Side-chain changes in a nanobody directed at a clostridial Veg family protein

The target is a Veg family protein from Clostridia: MFSKSDIENFKKKLELMVGKTIIFRYNYNKTKVKKDGVIYEGVIENISSNVIVLRKNINGNIGLIESYTFVDILSGDMEIIDIY

The starting nanobody, numbered sequentially along its chain, is: EVQLVESGGGLVQAGGSLRLFCAASGFDSFFFRMAWLRQAPGKRREWVADINVGGKTNYADSVKDRFTISRDNAKNTVSLQMNSLKPEDTAIYFCARDTRASFYGYNLYEDDQLYWGQGTQVTVSS

Predicted structure:
Amino acid sequence: MFSKSDIENFKKKLELMVGKTIIFRYNYNKTKVKKDGVIYEGVIENISSNVIVLRKNINGNIGLIESYTFVDILSGDMEIIDIY
Amino acid sequence: EVQLVESGGGLVQAGGSLRLFCAASGFDSFFFRMAWLRQAPGKRREWVADINVGGKTNYADSVKDRFTISRDNAKNTVSLQMNSLKPEDTAIYFCARDTRASFYGYNLYEDDQLYWGQGTQVTVSS
Repeated sequence: MFSKSDIENFKKKLELMVGKTIIFRYNYNKTKVKKDGVIYEGVIENISSNVIVLRKNINGNIGLIESYTFVDILSGDMEIIDIY
Repeated sequence: EVQLVESGGGLVQAGGSLRLFCAASGFDSFFFRMAWLRQAPGKRREWVADINVGGKTNYADSVKDRFTISRDNAKNTVSLQMNSLKPEDTAIYFCARDTRASFYGYNLYEDDQLYWGQGTQVTVSS
């Protein structure tokens, strides 16, 4: 799953999603005790060489720009719930 | 426009094998954890297996070591290889996009057709 061609294909698919809203869970706790995570919402602003750049919704209106690596998604630390 | 279409079901003798396929359209399944569920006559729908974006798999105890879930991201498909089939595996099998609907009281296995397909029948004779 983590070959260079896999990453390139993943990037190409994500680029088609720029401008869409993404709902995702992120597990900041790296231990295996729980797989709990916080659910976030944001708009996909840009896709760069190895990251997805989001404008996250905070209090409904003002968003922070944050980035997540493709590895976060592929490892399951970042789990996409929906894209719309 | 989101669709999941299962195929590959049929009648098979106990001890035999079947391979189920799930074709996704209207979305890229690559972005999502995908799952197989099943529902036997008179029973509630149960989780069978899932596979995350990176390819990590999980299985229900009742099918572990007999079933294998896999995905083909180029074809936008998910598969379930079922070996050593038993009569108790008889059920309608559903492919689902696992949105963690069971998280905090939601249940992915409730009848919400936006999250699973029409199903394919598997019948295992003794």

All structures and binding effects described here are computed predictions, and none has been measured experimentally.

The first design has arginine in place of Asn52, a CDR2 residue that lightly touches target Leu74, Ser75 and Gly76. Computed binding is essentially unchanged, and the starting nanobody remains the parent sequence. Arg52 grazes only Ser75, while binder Phe31 loses contact with target Phe10 and binder Gly54 loses its backbone hydrogen bond to Leu74. The contacts do not explain why these losses are tolerated.

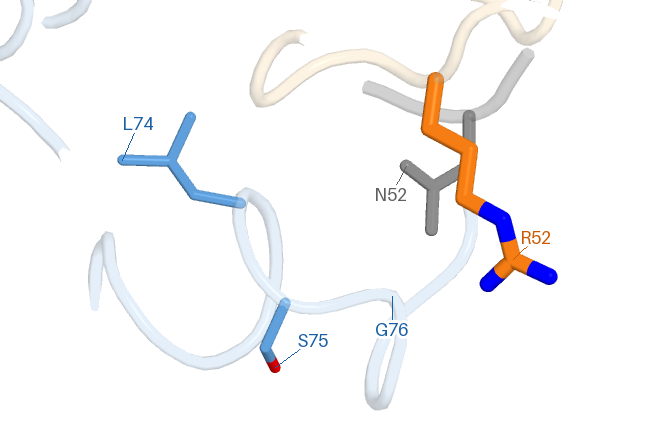
Arginine (orange) in place of Asn52 (gray), with target Leu74, Ser75 and Gly76 (blue). Only one of the repeated predictions is pictured each time, with dashes for its possible hydrogen bonds; the description keeps to bonds found in a majority of the models.

The next design has tyrosine in place of Arg33, a CDR1 residue that forms a salt bridge with target Glu79 while lying near the like-charged target Arg25. Predicted affinity falls, and Arg33 stays. The variant has no reliably modelled binding position. Neutral tyrosine cannot supply the salt bridge, which probably outweighs any repulsion from Arg25.

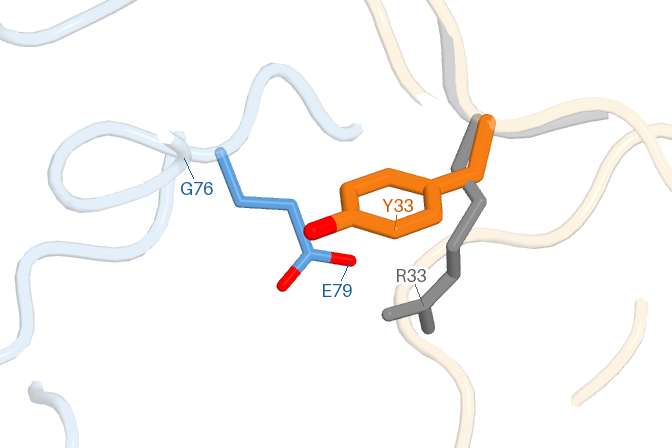
Tyrosine in place of Arg33, with target Gly76 and Glu79.

Alanine in place of Arg33, the partner of target Glu79, is then combined with phenylalanine in place of Gly54, whose CDR2 backbone hydrogen-bonds to that of target Leu74. The pair is predicted to destabilize the complex greatly and is dropped. No dependable arrangement emerges. The missing charge, crowding by the new ring or both could be responsible.

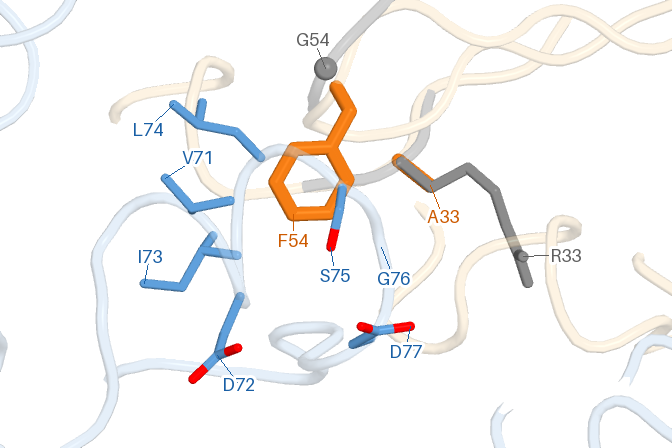
Alanine in place of Arg33 and phenylalanine in place of Gly54, overlaid on the parent pose beside target Val71 through Asp77.

Another design has serine in place of Phe31, whose CDR1 ring rests among target Phe10, Lys13, Leu14, Met17, Ile80 and Ile83. Computed binding goes down sharply, so Phe31 is retained. The variant cannot be placed with confidence. A small polar side chain presumably leaves this largely hydrophobic patch between helix and strand unfilled.

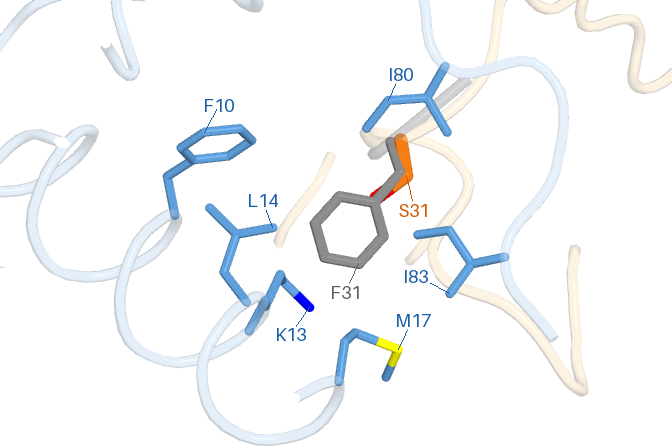
Serine in place of Phe31, overlaid on the parent pose with target Phe10, Lys13, Leu14, Met17, Ile80 and Ile83.

Methionine in place of Gly54 is a single change at the backbone contact with target Leu74. Predicted affinity falls, and the parent sequence stands. The new contacts are uncertain, but the close approach of the two backbones may favor glycine's small size or its conformational freedom.

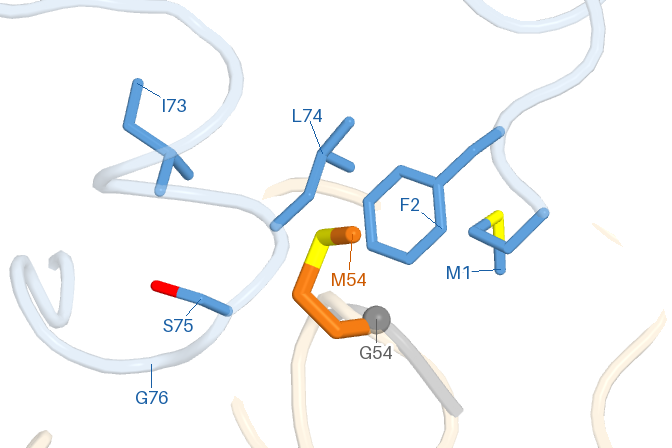
Methionine in place of Gly54, overlaid on the parent pose with target Met1, Phe2 and Ile73 through Gly76.

The following design has glutamate in place of Phe30, which lies against target Phe10 and Lys13, and serine in place of Phe31, which covers the adjoining hydrophobic patch. Computed binding goes down steeply, and neither change is kept. The binding geometry is unresolved. Since Ser31 alone already carries a large penalty, the effect of glutamate cannot be separated out.

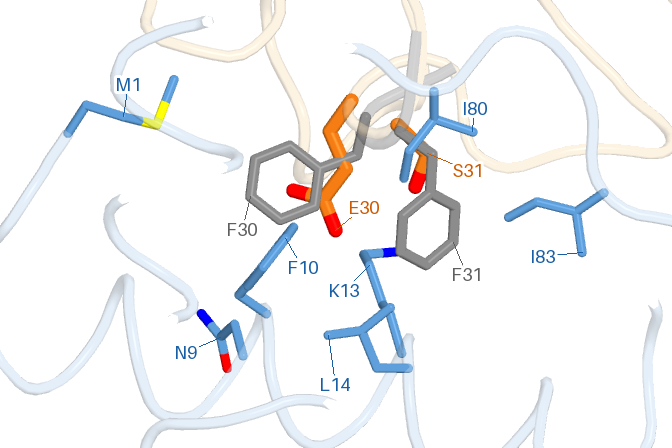
Glutamate in place of Phe30 and serine in place of Phe31, overlaid on the parent pose near target Phe10, Lys13, Leu14, Ile80 and Ile83.

Tyrosine in place of Phe32 adds a hydroxyl to the CDR1 ring lying along target Ile80, Ile81 and Asp82. Predicted affinity holds about level, and Phe32 stays. In a shifted pose, Tyr32 keeps that packing and hydrogen-bonds to the backbone of target Ile83. The bond may only repay the cost of removing water from the hydroxyl.

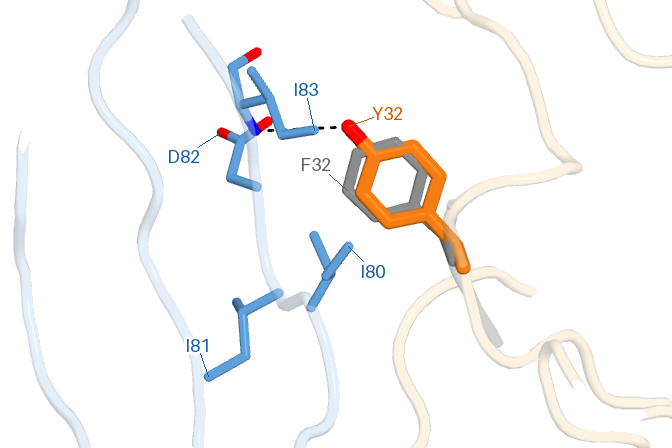
Tyrosine in place of Phe32, with target Ile80 through Ile83.

In CDR3, one design has leucine in place of Thr99, which only brushes target Ile81. Computed binding is much the same, leaving the parent sequence unaltered. The binder shifts and its Arg100 moves away from target Arg25. Leu99 still makes only marginal contact with Ile81, so its extra hydrophobic surface probably goes unused.

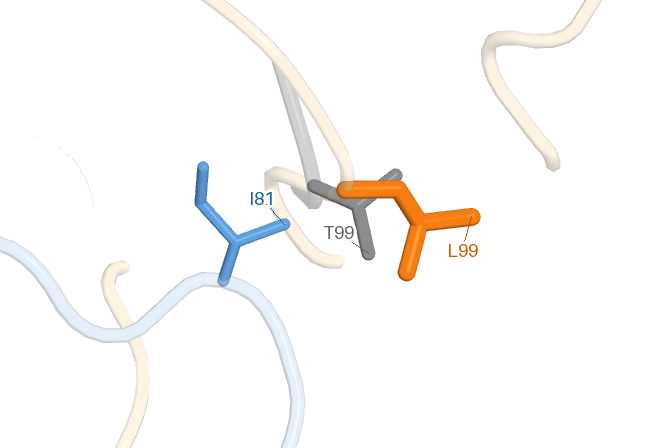
Leucine in place of Thr99, with target Ile81.

Proline in place of Asp98 alters the neighboring residue, which has no consistent target contact. This change is predicted to stabilize the complex and enters the parent sequence. Pro98 just reaches target Ile81, the pose shifts, and binder Arg100 leaves the vicinity of target Arg25. That separation brings no gain in the Leu99 design, so a stiffer CDR3 or removal of the aspartate's charge is a likelier cause.

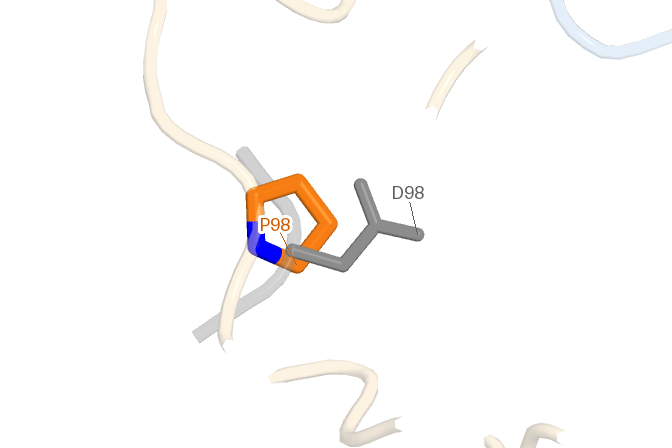
Proline in place of Asp98, with no target residue near enough to be drawn.

The next design has aspartate in place of Pro98, which skims target Ile81, and glutamate in place of Asp112, a CDR3 residue without a steady target partner. Predicted affinity falls, and both changes are discarded. Neither new residue engages the target. The binder repositions, its Thr99 gains a backbone hydrogen bond to target Arg25 and packing against Ile81, and its Arg100 again approaches Arg25. The result fits a shaping role for proline, although Glu112 may contribute.

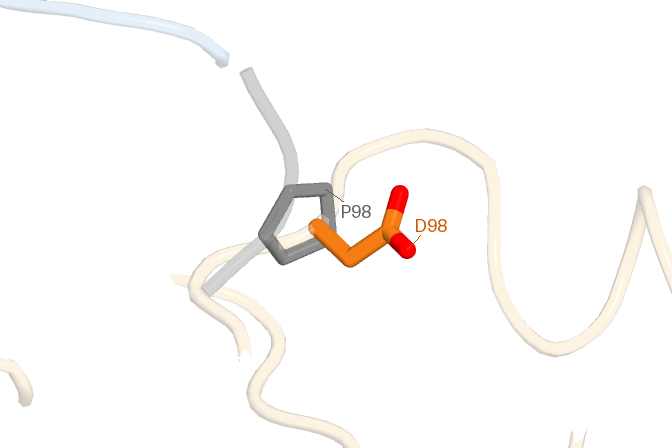
Aspartate in place of Pro98, with no target residue within drawing range.

Leucine in place of Phe31, on the hydrophobic patch, is paired with methionine in place of Pro98, at the edge of target Ile81. Computed binding goes down, and the parent sequence is kept. Met98 touches Ile81 just as lightly, whereas Leu31 packs against only target Phe10 and Leu14. Poorer coverage of the patch and a looser CDR3 are both plausible causes.

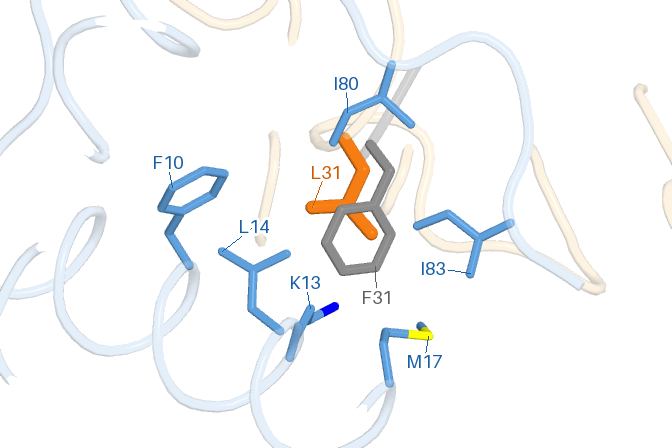
Leucine in place of Phe31, with target Phe10, Lys13, Leu14, Met17, Ile80 and Ile83.

Another design has isoleucine in place of Arg97, the CDR3 residue that forms a salt bridge with target Asp82. It is predicted to destabilize the complex and is set aside. Ile97 finds no lasting contact, and in the altered pose binder Arg33 nears the like-charged target Lys35 while binder Gly54 loses its hydrogen bond to target Leu74. The salt bridge therefore seems to help orient the binder.

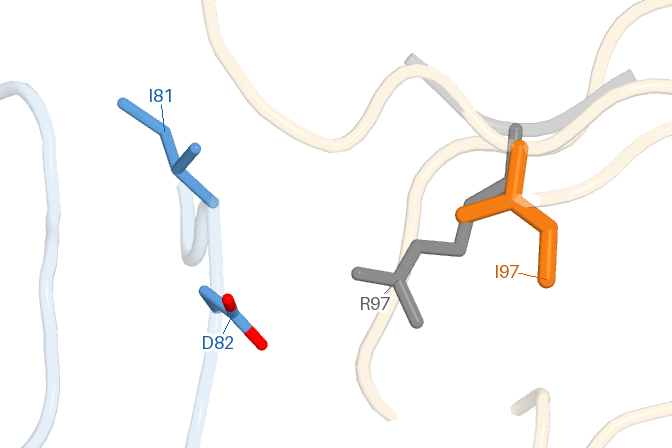
Isoleucine in place of Arg97, with target Ile81 and Asp82.

Proline in place of Val53 changes a CDR2 residue that now makes only glancing contact with target Phe10, Ile73 and Leu74. Predicted affinity rises, and Pro53 joins Pro98 in the parent sequence. Its ring settles against Ile73 and Leu74, and binder Phe30 gains contact with target Phe2. Proline probably offers a compact nonpolar surface while steadying the loop beside binder Gly54.

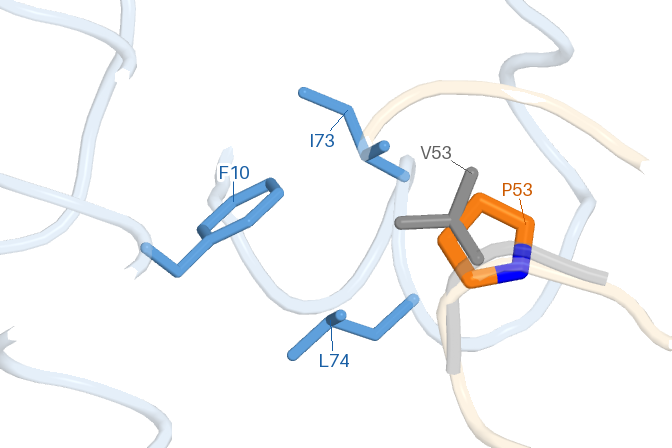
Proline in place of Val53, with target Phe10, Ile73 and Leu74.

A CDR3 design has aspartate in place of both Phe103, which rests on target Ile39 and Ile81, and Tyr106, which grazes target Lys35. Computed binding hardly moves, and the changes are not adopted. Asp103 lightly touches Lys35, and Asp106 has no regular partner. The lost packing may be dispensable, or attraction to the lysine may offset it.

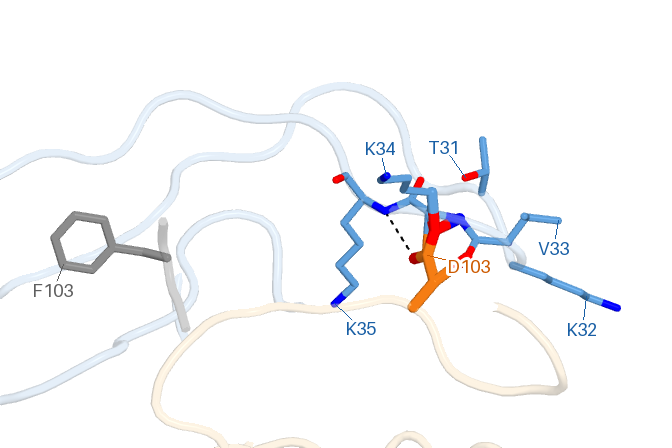
Aspartate in place of Phe103, with the parent binder overlaid on the new pose beside target Thr31 through Lys35.

Aspartate in place of Gly54 puts a short acidic side chain at the backbone contact with target Leu74. Predicted affinity falls, so glycine remains. Asp54 preserves the hydrogen bond and adds packing against target Phe2, Leu74 and Ser75, so the contacts alone do not explain the loss. Partial burial of an unpaired charge or backbone strain could account for it.

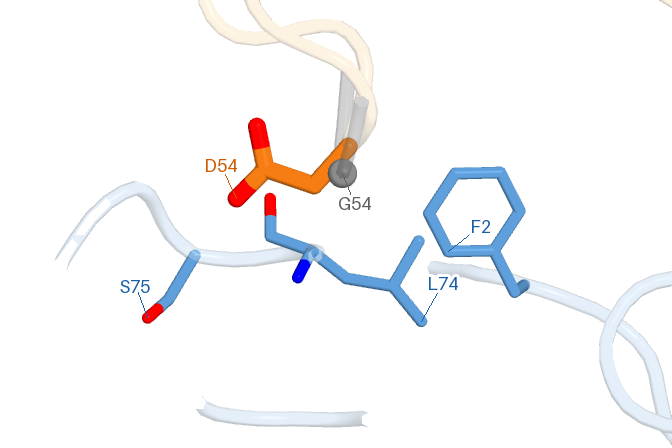
Aspartate in place of Gly54, with target Phe2, Leu74 and Ser75.

Arginine in place of Gly54 puts a long basic side chain at the same contact with target Leu74. Computed binding goes down markedly, and the change is rejected. No well-defined complex is predicted. With neutral, acidic and basic replacements all disfavored, the constraint here is more likely space or backbone shape than charge.

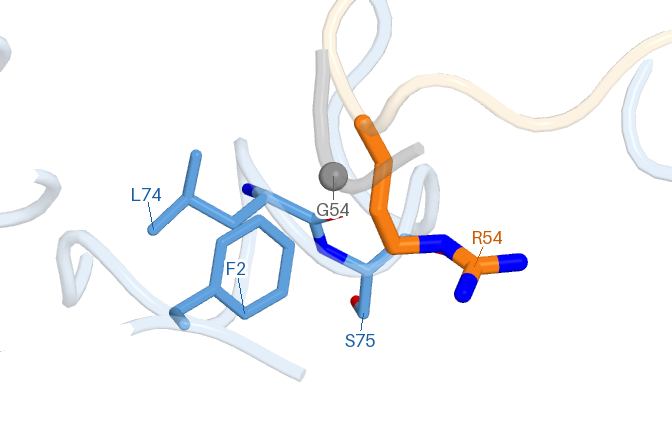
Arginine in place of Gly54, with target Phe2, Leu74 and Ser75.

The next design has isoleucine in place of Phe30, which contacts target Phe2, Phe10 and Lys13, and aspartate in place of Asn58, a CDR2 residue with no persistent target contact. The pair is predicted to stabilize the complex, and both enter the parent sequence. Ile30 retains the contacts with Phe10 and Lys13, and Asp58 forms a salt bridge with target Lys34. Target Lys35 also gains a backbone hydrogen bond from binder Ser102 and packing from binder Leu108. Closer engagement of this basic loop is a plausible reason, although neither change is tested alone.

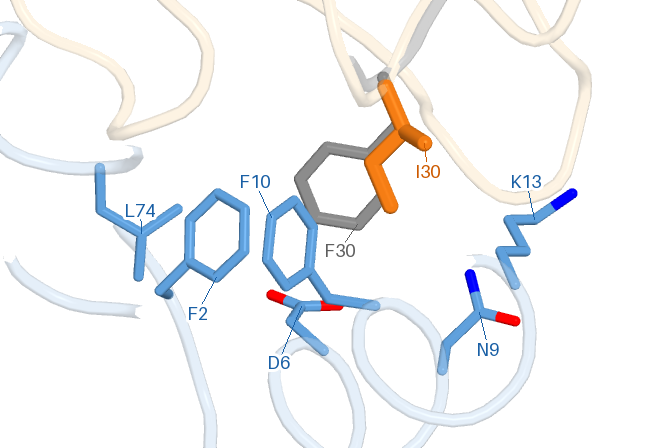
Isoleucine in place of Phe30, with target Phe2, Asp6, Asn9, Phe10, Lys13 and Leu74.

Proline in place of Leu108 changes a CDR3 residue lying against target Lys34 and Lys35. Predicted affinity is about the same, and Leu108 stays. Pro108 has no sustained contact, and binder Ser102 loses its hydrogen bond to Lys35, suggesting that these particular contacts with the loop contribute little.

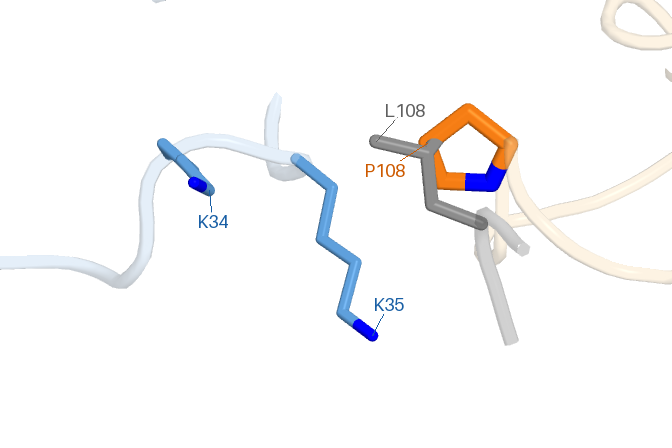
Proline in place of Leu108, with target Lys34 and Lys35.

The best design overall carries Ile30, Pro53, Asp58 and Pro98. Its predicted affinity is far above that of the starting nanobody, and its interface is modelled with confidence.

Its sequence is: EVQLVESGGGLVQAGGSLRLFCAASGFDSIFFRMAWLRQAPGKRREWVADINPGGKTDYADSVKDRFTISRDNAKNTVSLQMNSLKPEDTAIYFCARPTRASFYGYNLYEDDQLYWGQGTQVTVSS

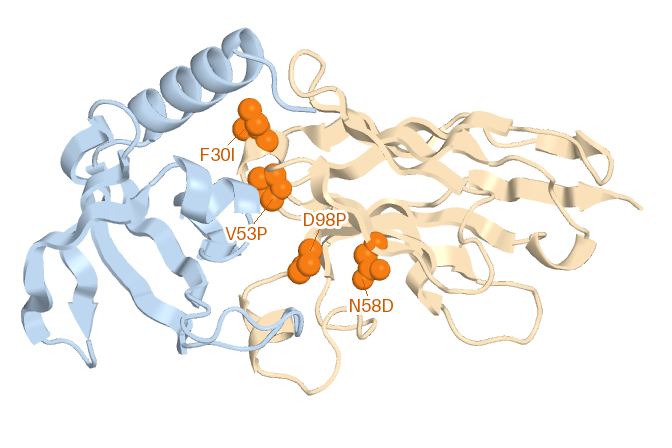
The whole final complex, with the target pale blue, the binder pale orange and side chains that differ from the start as orange spheres.

Against this target, the predictions favor a hydrophobic anchor supported by complementary charges. Binder position 31 is best served by a large aromatic ring spanning target Phe10, Leu14, Met17, Ile80 and Ile83. Beside it, position 32 accepts phenylalanine or tyrosine, and position 30 accommodates isoleucine, at least alongside Asp58. Arginines at binder positions 33 and 97 pair with target Glu79 and Asp82, while aspartate at 58 joins binder Asp50 in pairing with target Lys34. Proline is favored at binder positions 53 and 98, probably in part for loop shape, and glycine at 54, where the backbone bonds to target Leu74.

The predictions argue against a small polar residue at binder position 31, uncharged replacements for Arg33 or Arg97, and a side chain at 54. The changes tried at binder positions 52, 99, 103, 106 and 108 make little difference, and added contacts alone do not ensure that computed binding goes up.